Q: A leucine on a short strand near the target's C-terminus meets the binder with both its backbone and its side chain. It belongs to ribonuclease VapC from Pseudomonadota, and the binder is a 94-residue minibinder.

Target: MILVDTSVWINHMRASLPALNAQLEARNVLCHEMVIGELACGNLAARDTALRDLIALPVAATVRPKDLLQLIEGRRLMGRGIRYVDANLLGSTLAREGTTLWTHDKRLQDIAIELGIAHLEGEGV

Starting binder: SEAERRRAFMDEAAERARRNLPGVLVVIEPDEDPPAVDVFVPNQDDPEMRAALRRVAHEILALRRERGISGVNLVVRGSRAYAEKARELAEAAA

Modelled complex:
Amino acid sequence: MILVDTSVWINHMRASLPALNAQLEARNVLCHEMVIGELACGNLAARDTALRDLIALPVAATVRPKDLLQLIEGRRLMGRGIRYVDANLLGSTLAREGTTLWTHDKRLQDIAIELGIAHLEGEGV
Amino acid sequence: SEAERRRAFMDEAAERARRNLPGVLVVIEPDEDPPAVDVFVPNQDDPEMRAALRRVAHEILALRRERGISGVNLVVRGSRAYAEKARELAEAAA
Repeated sequence: MILVDTSVWINHMRASLPALNAQLEARNVLCHEMVIGELACGNLAARDTALRDLIALPVAATVRPKDLLQLIEGRRLMGRGIRYVDANLLGSTLAREGTTLWTHDKRLQDIAIELGIAHLEGEGV
Repeated sequence: SEAERRRAFMDEAAERARRNLPGVLVVIEPDEDPPAVDVFVPNQDDPEMRAALRRVAHEILALRRERGISGVNLVVRGSRAYAEKARELAEAAA
């Protein structure tokens, strides 16, 4: 499964991403509870439809704050320029066997590469 | 052809990963849609492996961009996926 972060969803909503559509059709996309929340706090076109479609995806559970703090310390994620949601996405990806993280945020992408959980999509297909 | 260019890139990406990442397993998935190069690392908690992995991934991404290759994913997988893949490959060879 591929966990898709907020940055990829935002780009997809601005201009449909063929690569994301392909993964959605293949049923390979996992959504995160916190990503749904971040998108809901923004300006969503066709809001009811967008939220319904996101909620209909298989959803990865959030990492509890105590466990997330242990992850940040153990994997030395502090000072890498990532947000709390980003750290939670990393934790949720690591907890789910066979899952990789797709992000357009370069700092988060570098961490996902280092942790062995990166999906590095080939643009233009 | 574009398919030939994609395959040549995937082969070179695999070669670079194998040469520069000790103990790595690289699997080319030509029948995936899109095709993928899967890089399985045995010890992603090792700081030296993390640094090497980031460097090699960036080199492969730069190569993909330089050659104008589209429609090929690079997937980086950690030690649990590594152990499973290594076991699968060992069983297939028996």

How do the two fit together?

A: That leucine is the target's L120. The binder's third strand pairs with the target's backbone from G116 to L120, while its second helix lies across target D110, I113 and E114. Every structure and outcome here is computed, with nothing measured in a lab. Each step is compared with the incumbent, the best design so far.

Q: The first step makes binder mutations R50→E and L74→F. R50 touches target E114 and hydrogen-bonds to target R75's backbone; L74 pairs with and rests against target L120. Does predicted affinity improve?

A: No, it drops sharply, and no reliable complex emerges. Glutamate may repel target E114, or the ring may crowd the paired strands; either could be responsible.

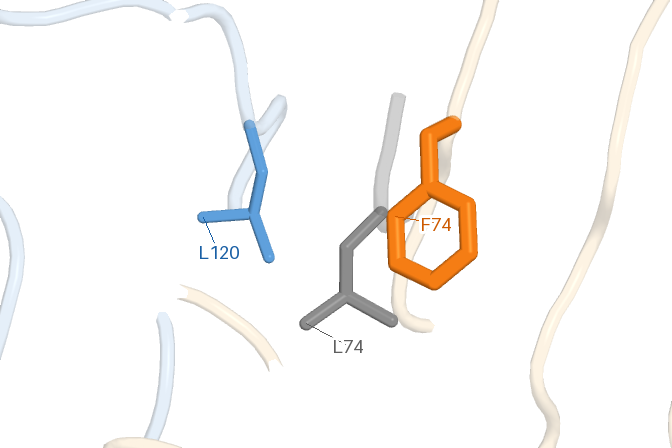
Binder L74→F beside target L120, with the old side chain gray, the new one orange and target residues blue. Only one of the repeated predictions is pictured each time, with dashes for its possible hydrogen bonds; some don't hold up in repeat predictions, and the text doesn't count them.

Q: Binder Q44, in a loop, leans on target L115. Is Q44→N predicted to improve on the incumbent?

A: Yes, and it becomes the incumbent. N44 hydrogen-bonds to the backbone of target E114 and L115. One carbon shorter, it probably holds its amide just where the end of that target helix offers partners.

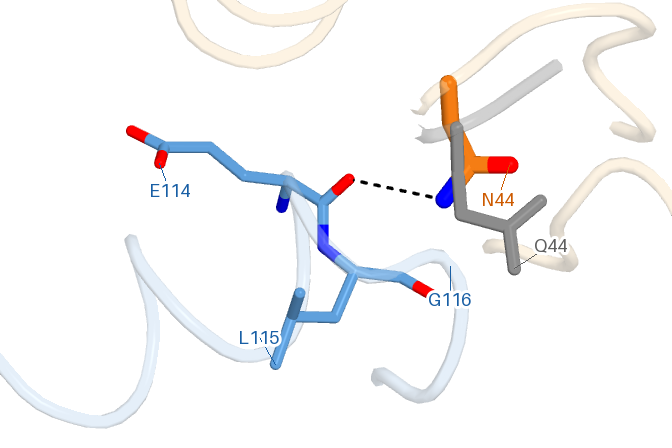
Binder Q44→N with target E114, L115 and G116.

Q: Next come N44→D, altering that backbone-bonding amide, and L74→K, replacing the leucine against target L120. Does modelled binding go up?

A: No, it is far worse, with no dependable placement. Aspartate cannot donate hydrogen bonds to backbone carbonyls, and lysine brings charge to a greasy spot. Both are plausible causes.

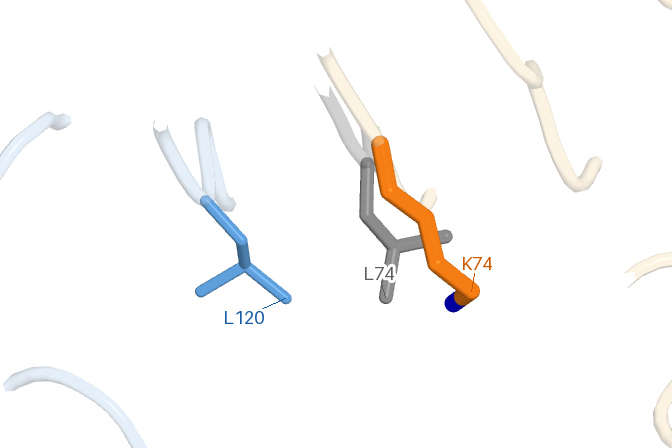
Binder L74→K near target L120, with the variant laid onto the earlier pose.

Q: Binder A8, in the first helix, has no lasting target contact, and loop residue N73 touches target H119. Should I expect A8→R with N73→D to change binding?

A: Yes, for the better in the prediction, and both are kept. D73 hydrogen-bonds to target H119 and the backbone of G122, and also touches E121. R8 still makes no lasting contact, so D73 looks the likelier contributor, though it is not tested alone.

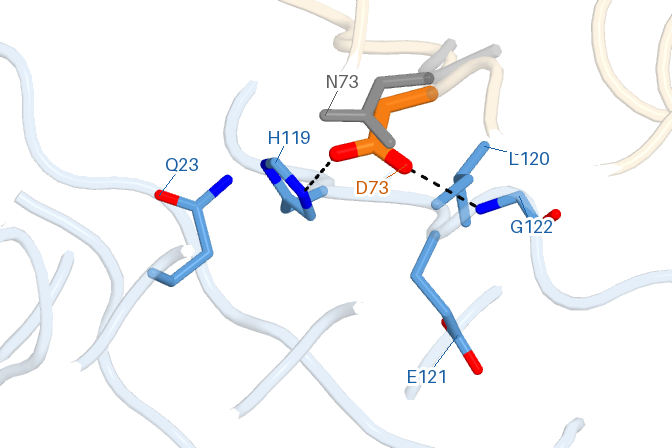
Binder N73→D with target Q23, H119, L120, E121 and G122.

Q: Now D73→P replaces that hydrogen-bonding aspartate, and E84→L replaces a third-helix glutamate near target E97. Does computed affinity improve?

A: Yes, and both enter the incumbent. P73 gives up the hydrogen bonds but still lies against target H119 and E121, while L84 rests on target E97. Relief of charge repulsion and a stiffer loop could each help.

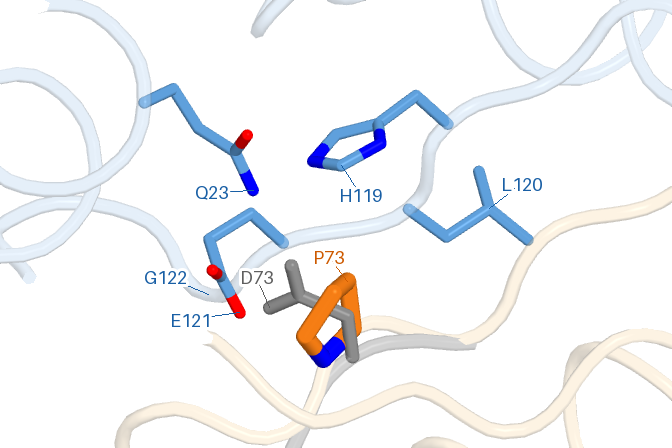
Binder D73→P with target Q23, H119, L120, E121 and G122.

Q: Binder N44 holds the backbone of target E114 and L115, and strand residue R77 hydrogen-bonds to that of target G98. Is N44→M with R77→T a predicted improvement?

A: No, a large step backward. M44 lies against target E114, L115 and G116 without hydrogen bonding, and T77 only grazes G116. Binder D45 also loses its salt bridge to target R75. Packing apparently cannot replace the lost polar links.

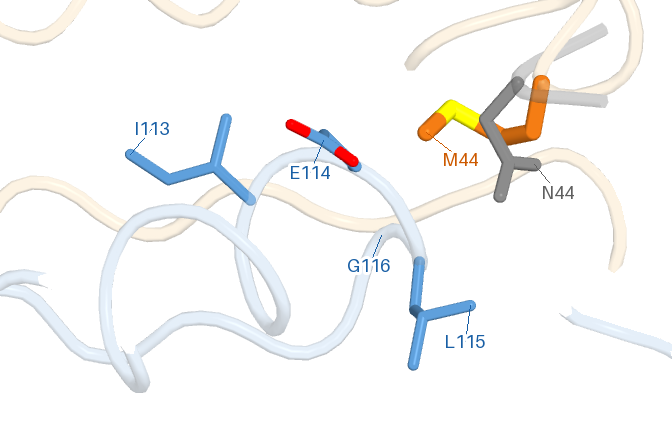
Binder N44→M with target I113, E114, L115 and G116.

Q: What about N44→A, removing the same amide, with R54→E? Binder R54, on the second helix, touches target D110 and salt-bridges to E114. Is modelled binding stronger?

A: No, much weaker, and the binder finds no convincing position. Alanine cannot make the side-chain hydrogen bonds, and glutamate would face an acidic patch, so both are suspect.

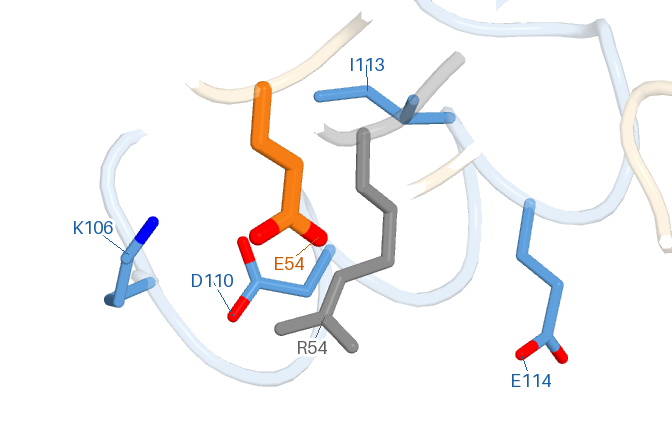
Binder R54→E with target K106, D110, I113 and E114.

Q: Binder loop residue P34 skims target A22, Q23 and A26, and third-helix A81 skims target E97. Do P34→S and A81→Q leave predicted binding intact?

A: They leave it about the same, so the incumbent stays. S34 has no lasting contact, and Q81 hydrogen-bonds to target E97. An exposed bond at the rim may add little, since water competes for it.

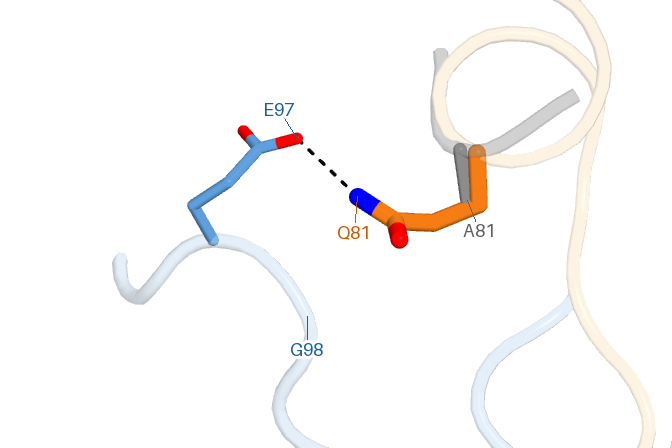
Binder A81→Q with target E97 and G98.

Q: L74→V shortens the binder's side chain against target L120, and R77→Q replaces the arginine bonded to target G98. Does predicted affinity rise?

A: No, it holds steady, and neither is kept. V74 retains the backbone pairing but loses its side-chain contact, while binder V76 now touches target L120. Q77 merely brushes target T100 and G116. The G98 bond therefore seems dispensable, at least here.

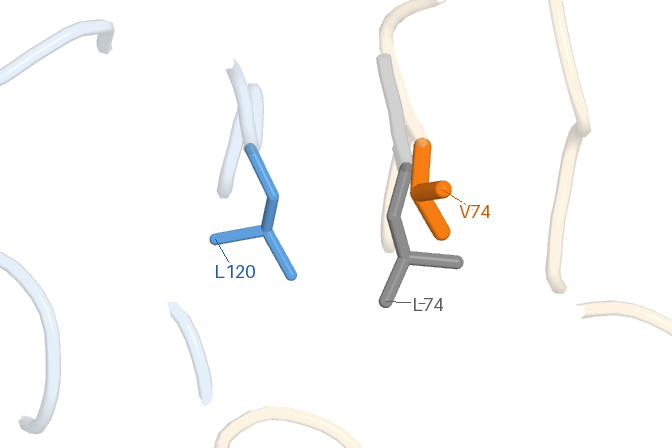
Binder L74→V beside target L120.

Q: N44→Q and P73→D restore earlier residues, replacing the amide on target E114 and L115 and the proline on target H119 and E121. Is that computed to beat the incumbent?

A: No, it is a step backward. D73 regains its hydrogen bonds to target H119 and G122, but Q44 only leans on target L115. This fits asparagine's earlier advantage, though losing the proline may matter too.

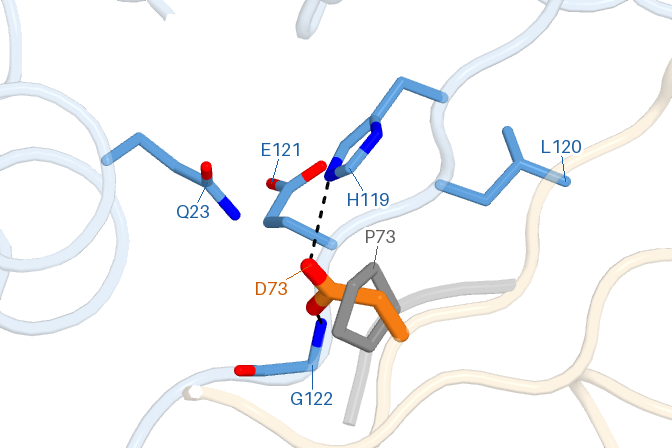
Binder P73→D with target Q23, H119, L120, E121 and G122.

Q: R54→N replaces the binder's salt bridge partner for target E114, and L84→M replaces the leucine on target E97. Does modelled binding increase?

A: No, it stays about the same, and the incumbent stands. N54 hydrogen-bonds to target E114, and M84 still rests on E97. A neutral hydrogen-bond donor appears sufficient at binder position 54.

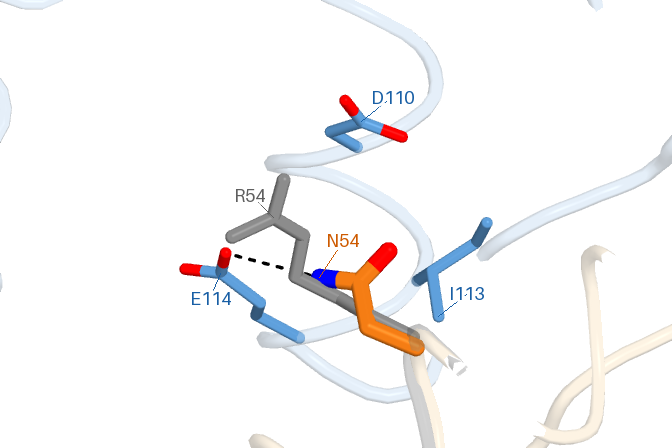
Binder R54→N with target D110, I113 and E114.

Q: Should I expect R54→Y with R77→Q to change binding, given the binder's contacts to target D110 and E114 from the former position and G98 from the latter?

A: Yes, predicted binding is far worse, and the binder docks differently. Y54 meets target R27, L57, P58 and the backbone of V29, while Q77 grazes target A61 and R96. Since Q77 is tolerated alongside V74, the bulky ring is the likelier cause.

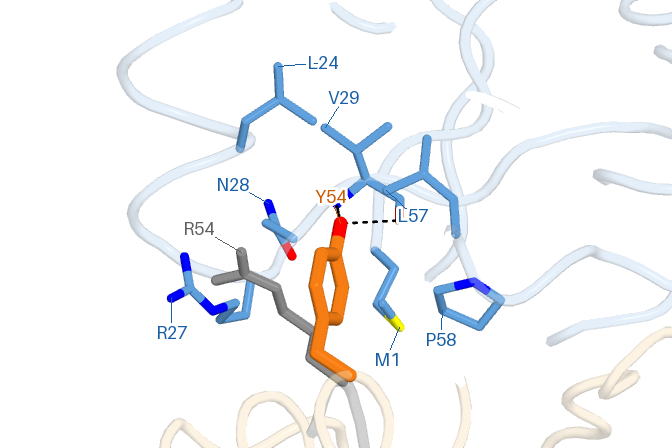
Binder R54→Y with target M1, L24, R27, N28, V29, L57 and P58, the old binder laid onto the new pose.

Q: Binder L74 pairs with and rests against target L120. Does L74→I alone improve computed affinity?

A: No, it is steady, so leucine stays. I74 keeps both kinds of contact, as might be expected of a similarly sized hydrophobic residue suited to strands. Binder D45's salt bridge to target R75 disappears without evident cost.

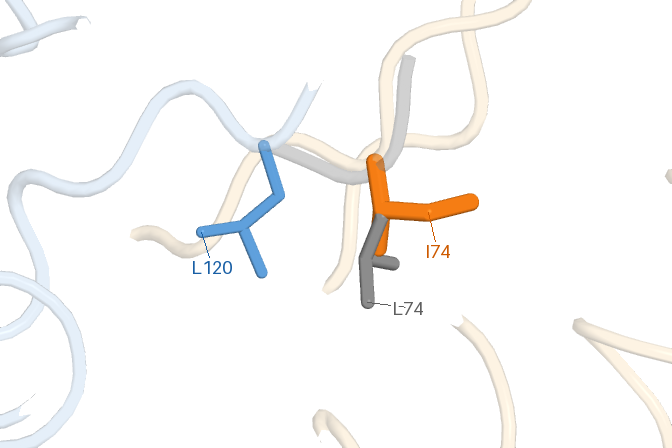
Binder L74→I beside target L120.

Q: N44→R replaces the binder's amide on target E114 and L115, and L84→E replaces its leucine on target E97. Is this a predicted improvement?

A: No, a large setback. R44 makes no lasting contact, and E84 again puts negative charge near target E97. Earlier incumbents carry E84, so the lost hydrogen bonds may matter more, but the effects are not separated.

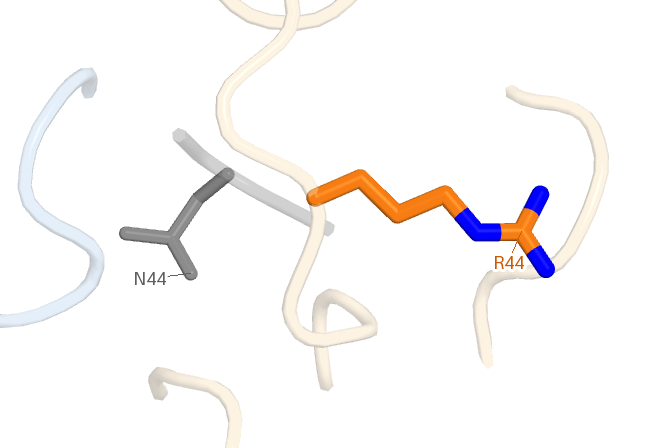
Binder N44→R, with the old binder laid onto the new pose and no target residue close enough to draw.

Q: L74→A removes most of the binder's side chain facing target L120. Does modelled binding go up?

A: No, it is about the same, and the incumbent remains. A74 still pairs with and touches target L120. This position seems to work mainly through its backbone.

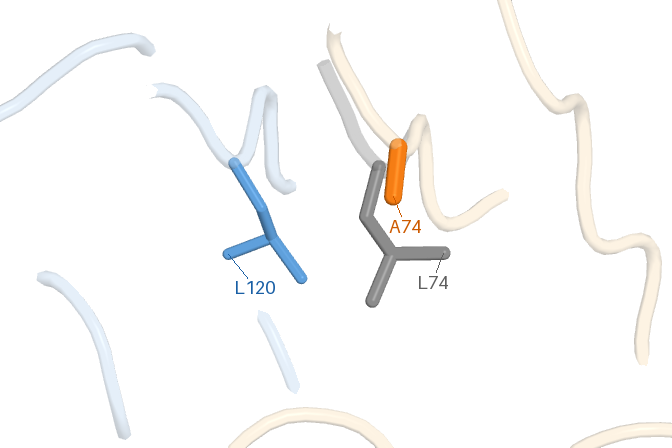
Binder L74→A beside target L120.

Q: P73→S replaces the binder's ring on target H119 and E121, and R77→G removes the side chain reaching target G98. Does predicted binding stay intact?

A: No, it changes greatly for the worse. S73 hydrogen-bonds to target E121 but no longer lies on H119, and G77 scarcely reaches target G116. Both mutations add flexibility, which may loosen the pairing strand.

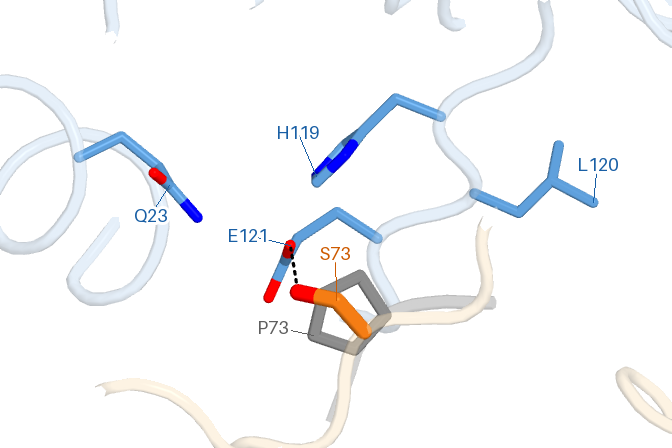
Binder P73→S with target Q23, H119, L120 and E121.

Q: Binder loop residue G71 just brushes target E121, and R77 bonds to target G98. Do G71→M and R77→T improve computed affinity?

A: No, it drops. M71 reaches target P18 and A19, while T77 loses the G98 bond and only skims G116. Threonine again accompanies a decline, but replacing a loop glycine could also introduce strain.

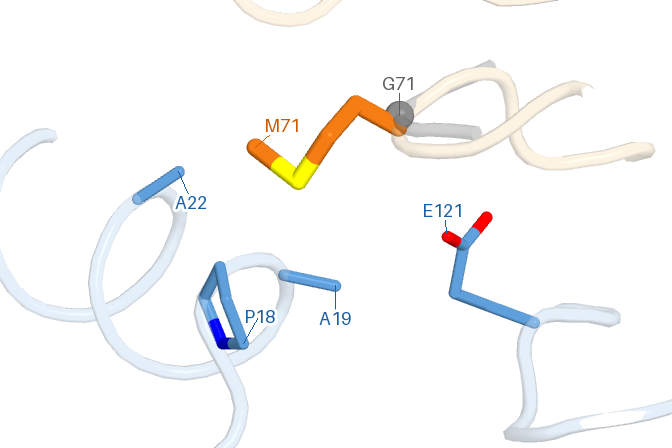
Binder G71→M with target P18, A19, A22 and E121.

Q: On the binder's second helix, L53 rests on target I113 and L61 on target L120. Is L53→Y with L61→K predicted to surpass the incumbent?

A: No, it falls far behind, with no trustworthy complex. Added bulk at one hydrophobic contact and charge at the other could each disrupt the helix's fit.

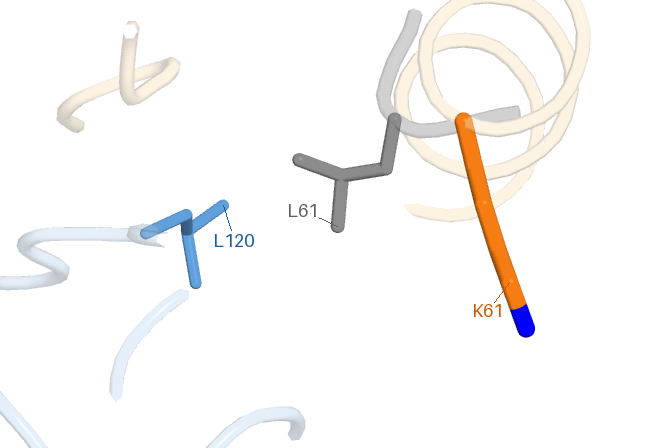
Binder L61→K near target L120, with the variant laid onto the earlier pose.

Q: Binder G78, just past the strand, makes a backbone hydrogen bond with target G116. Does G78→Q strengthen modelled binding?

A: No, it is far weaker. Q78 keeps that bond and adds contact with target G116 and I117, so the contacts do not explain the loss. Glycine may permit a backbone shape or close approach that glutamine cannot.

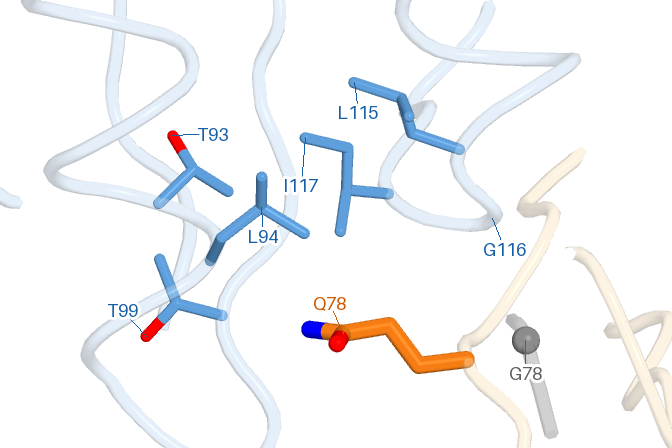
Binder G78→Q with target T93, L94, T99, L115, G116 and I117.

Q: Which design is best overall?

A: The incumbent from the fifth step, carrying A8→R, Q44→N, N73→P and E84→L relative to the start. It is predicted to bind far better than the starting design, with a confidently modelled interface.

Final binder: SEAERRRRFMDEAAERARRNLPGVLVVIEPDEDPPAVDVFVPNNDDPEMRAALRRVAHEILALRRERGISGVPLVVRGSRAYALKARELAEAAA

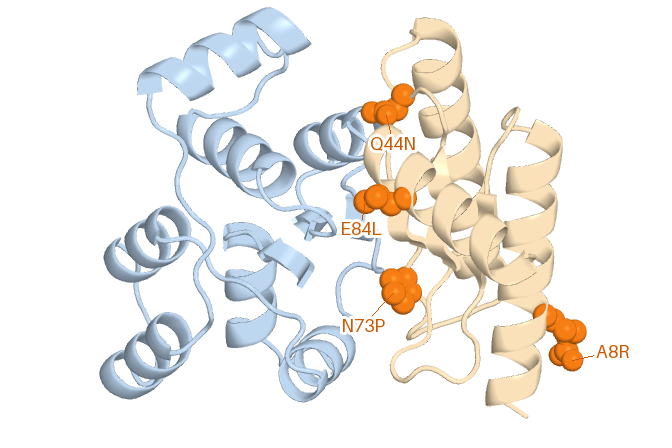
The final complex, with the target pale blue, the binder pale orange and side chains that differ from the start as orange spheres.

Q: What does this target want from a binder?

A: The predictions favor backbone pairing from binder positions 74, 76 and 78 to the target stretch from G116 to L120. Position 74 accepts small or aliphatic side chains, while 78 favors glycine over glutamine. Beside the strand, the best design covers target I113 and L120 with L53, A57 and L61.

Among polar contacts, asparagine at binder position 44 has the clearest support, bonding to the backbone of target E114 and L115. Position 54 suits arginine or asparagine facing target E114, and binder H58 and R80 meet target D110 and E97, though neither is varied. Proline at 73 and leucine at 84 are favored as a pair, with methionine also tolerated at 84 and glutamine in place of arginine at 77.

The predictions disfavor losing N44 or G78. They also caution against acids at binder positions 50 and 54, aromatic rings at 53, 54 and 74, lysine at 61 and 74, and threonine or glycine at 77, although each of these appears only alongside another mutation.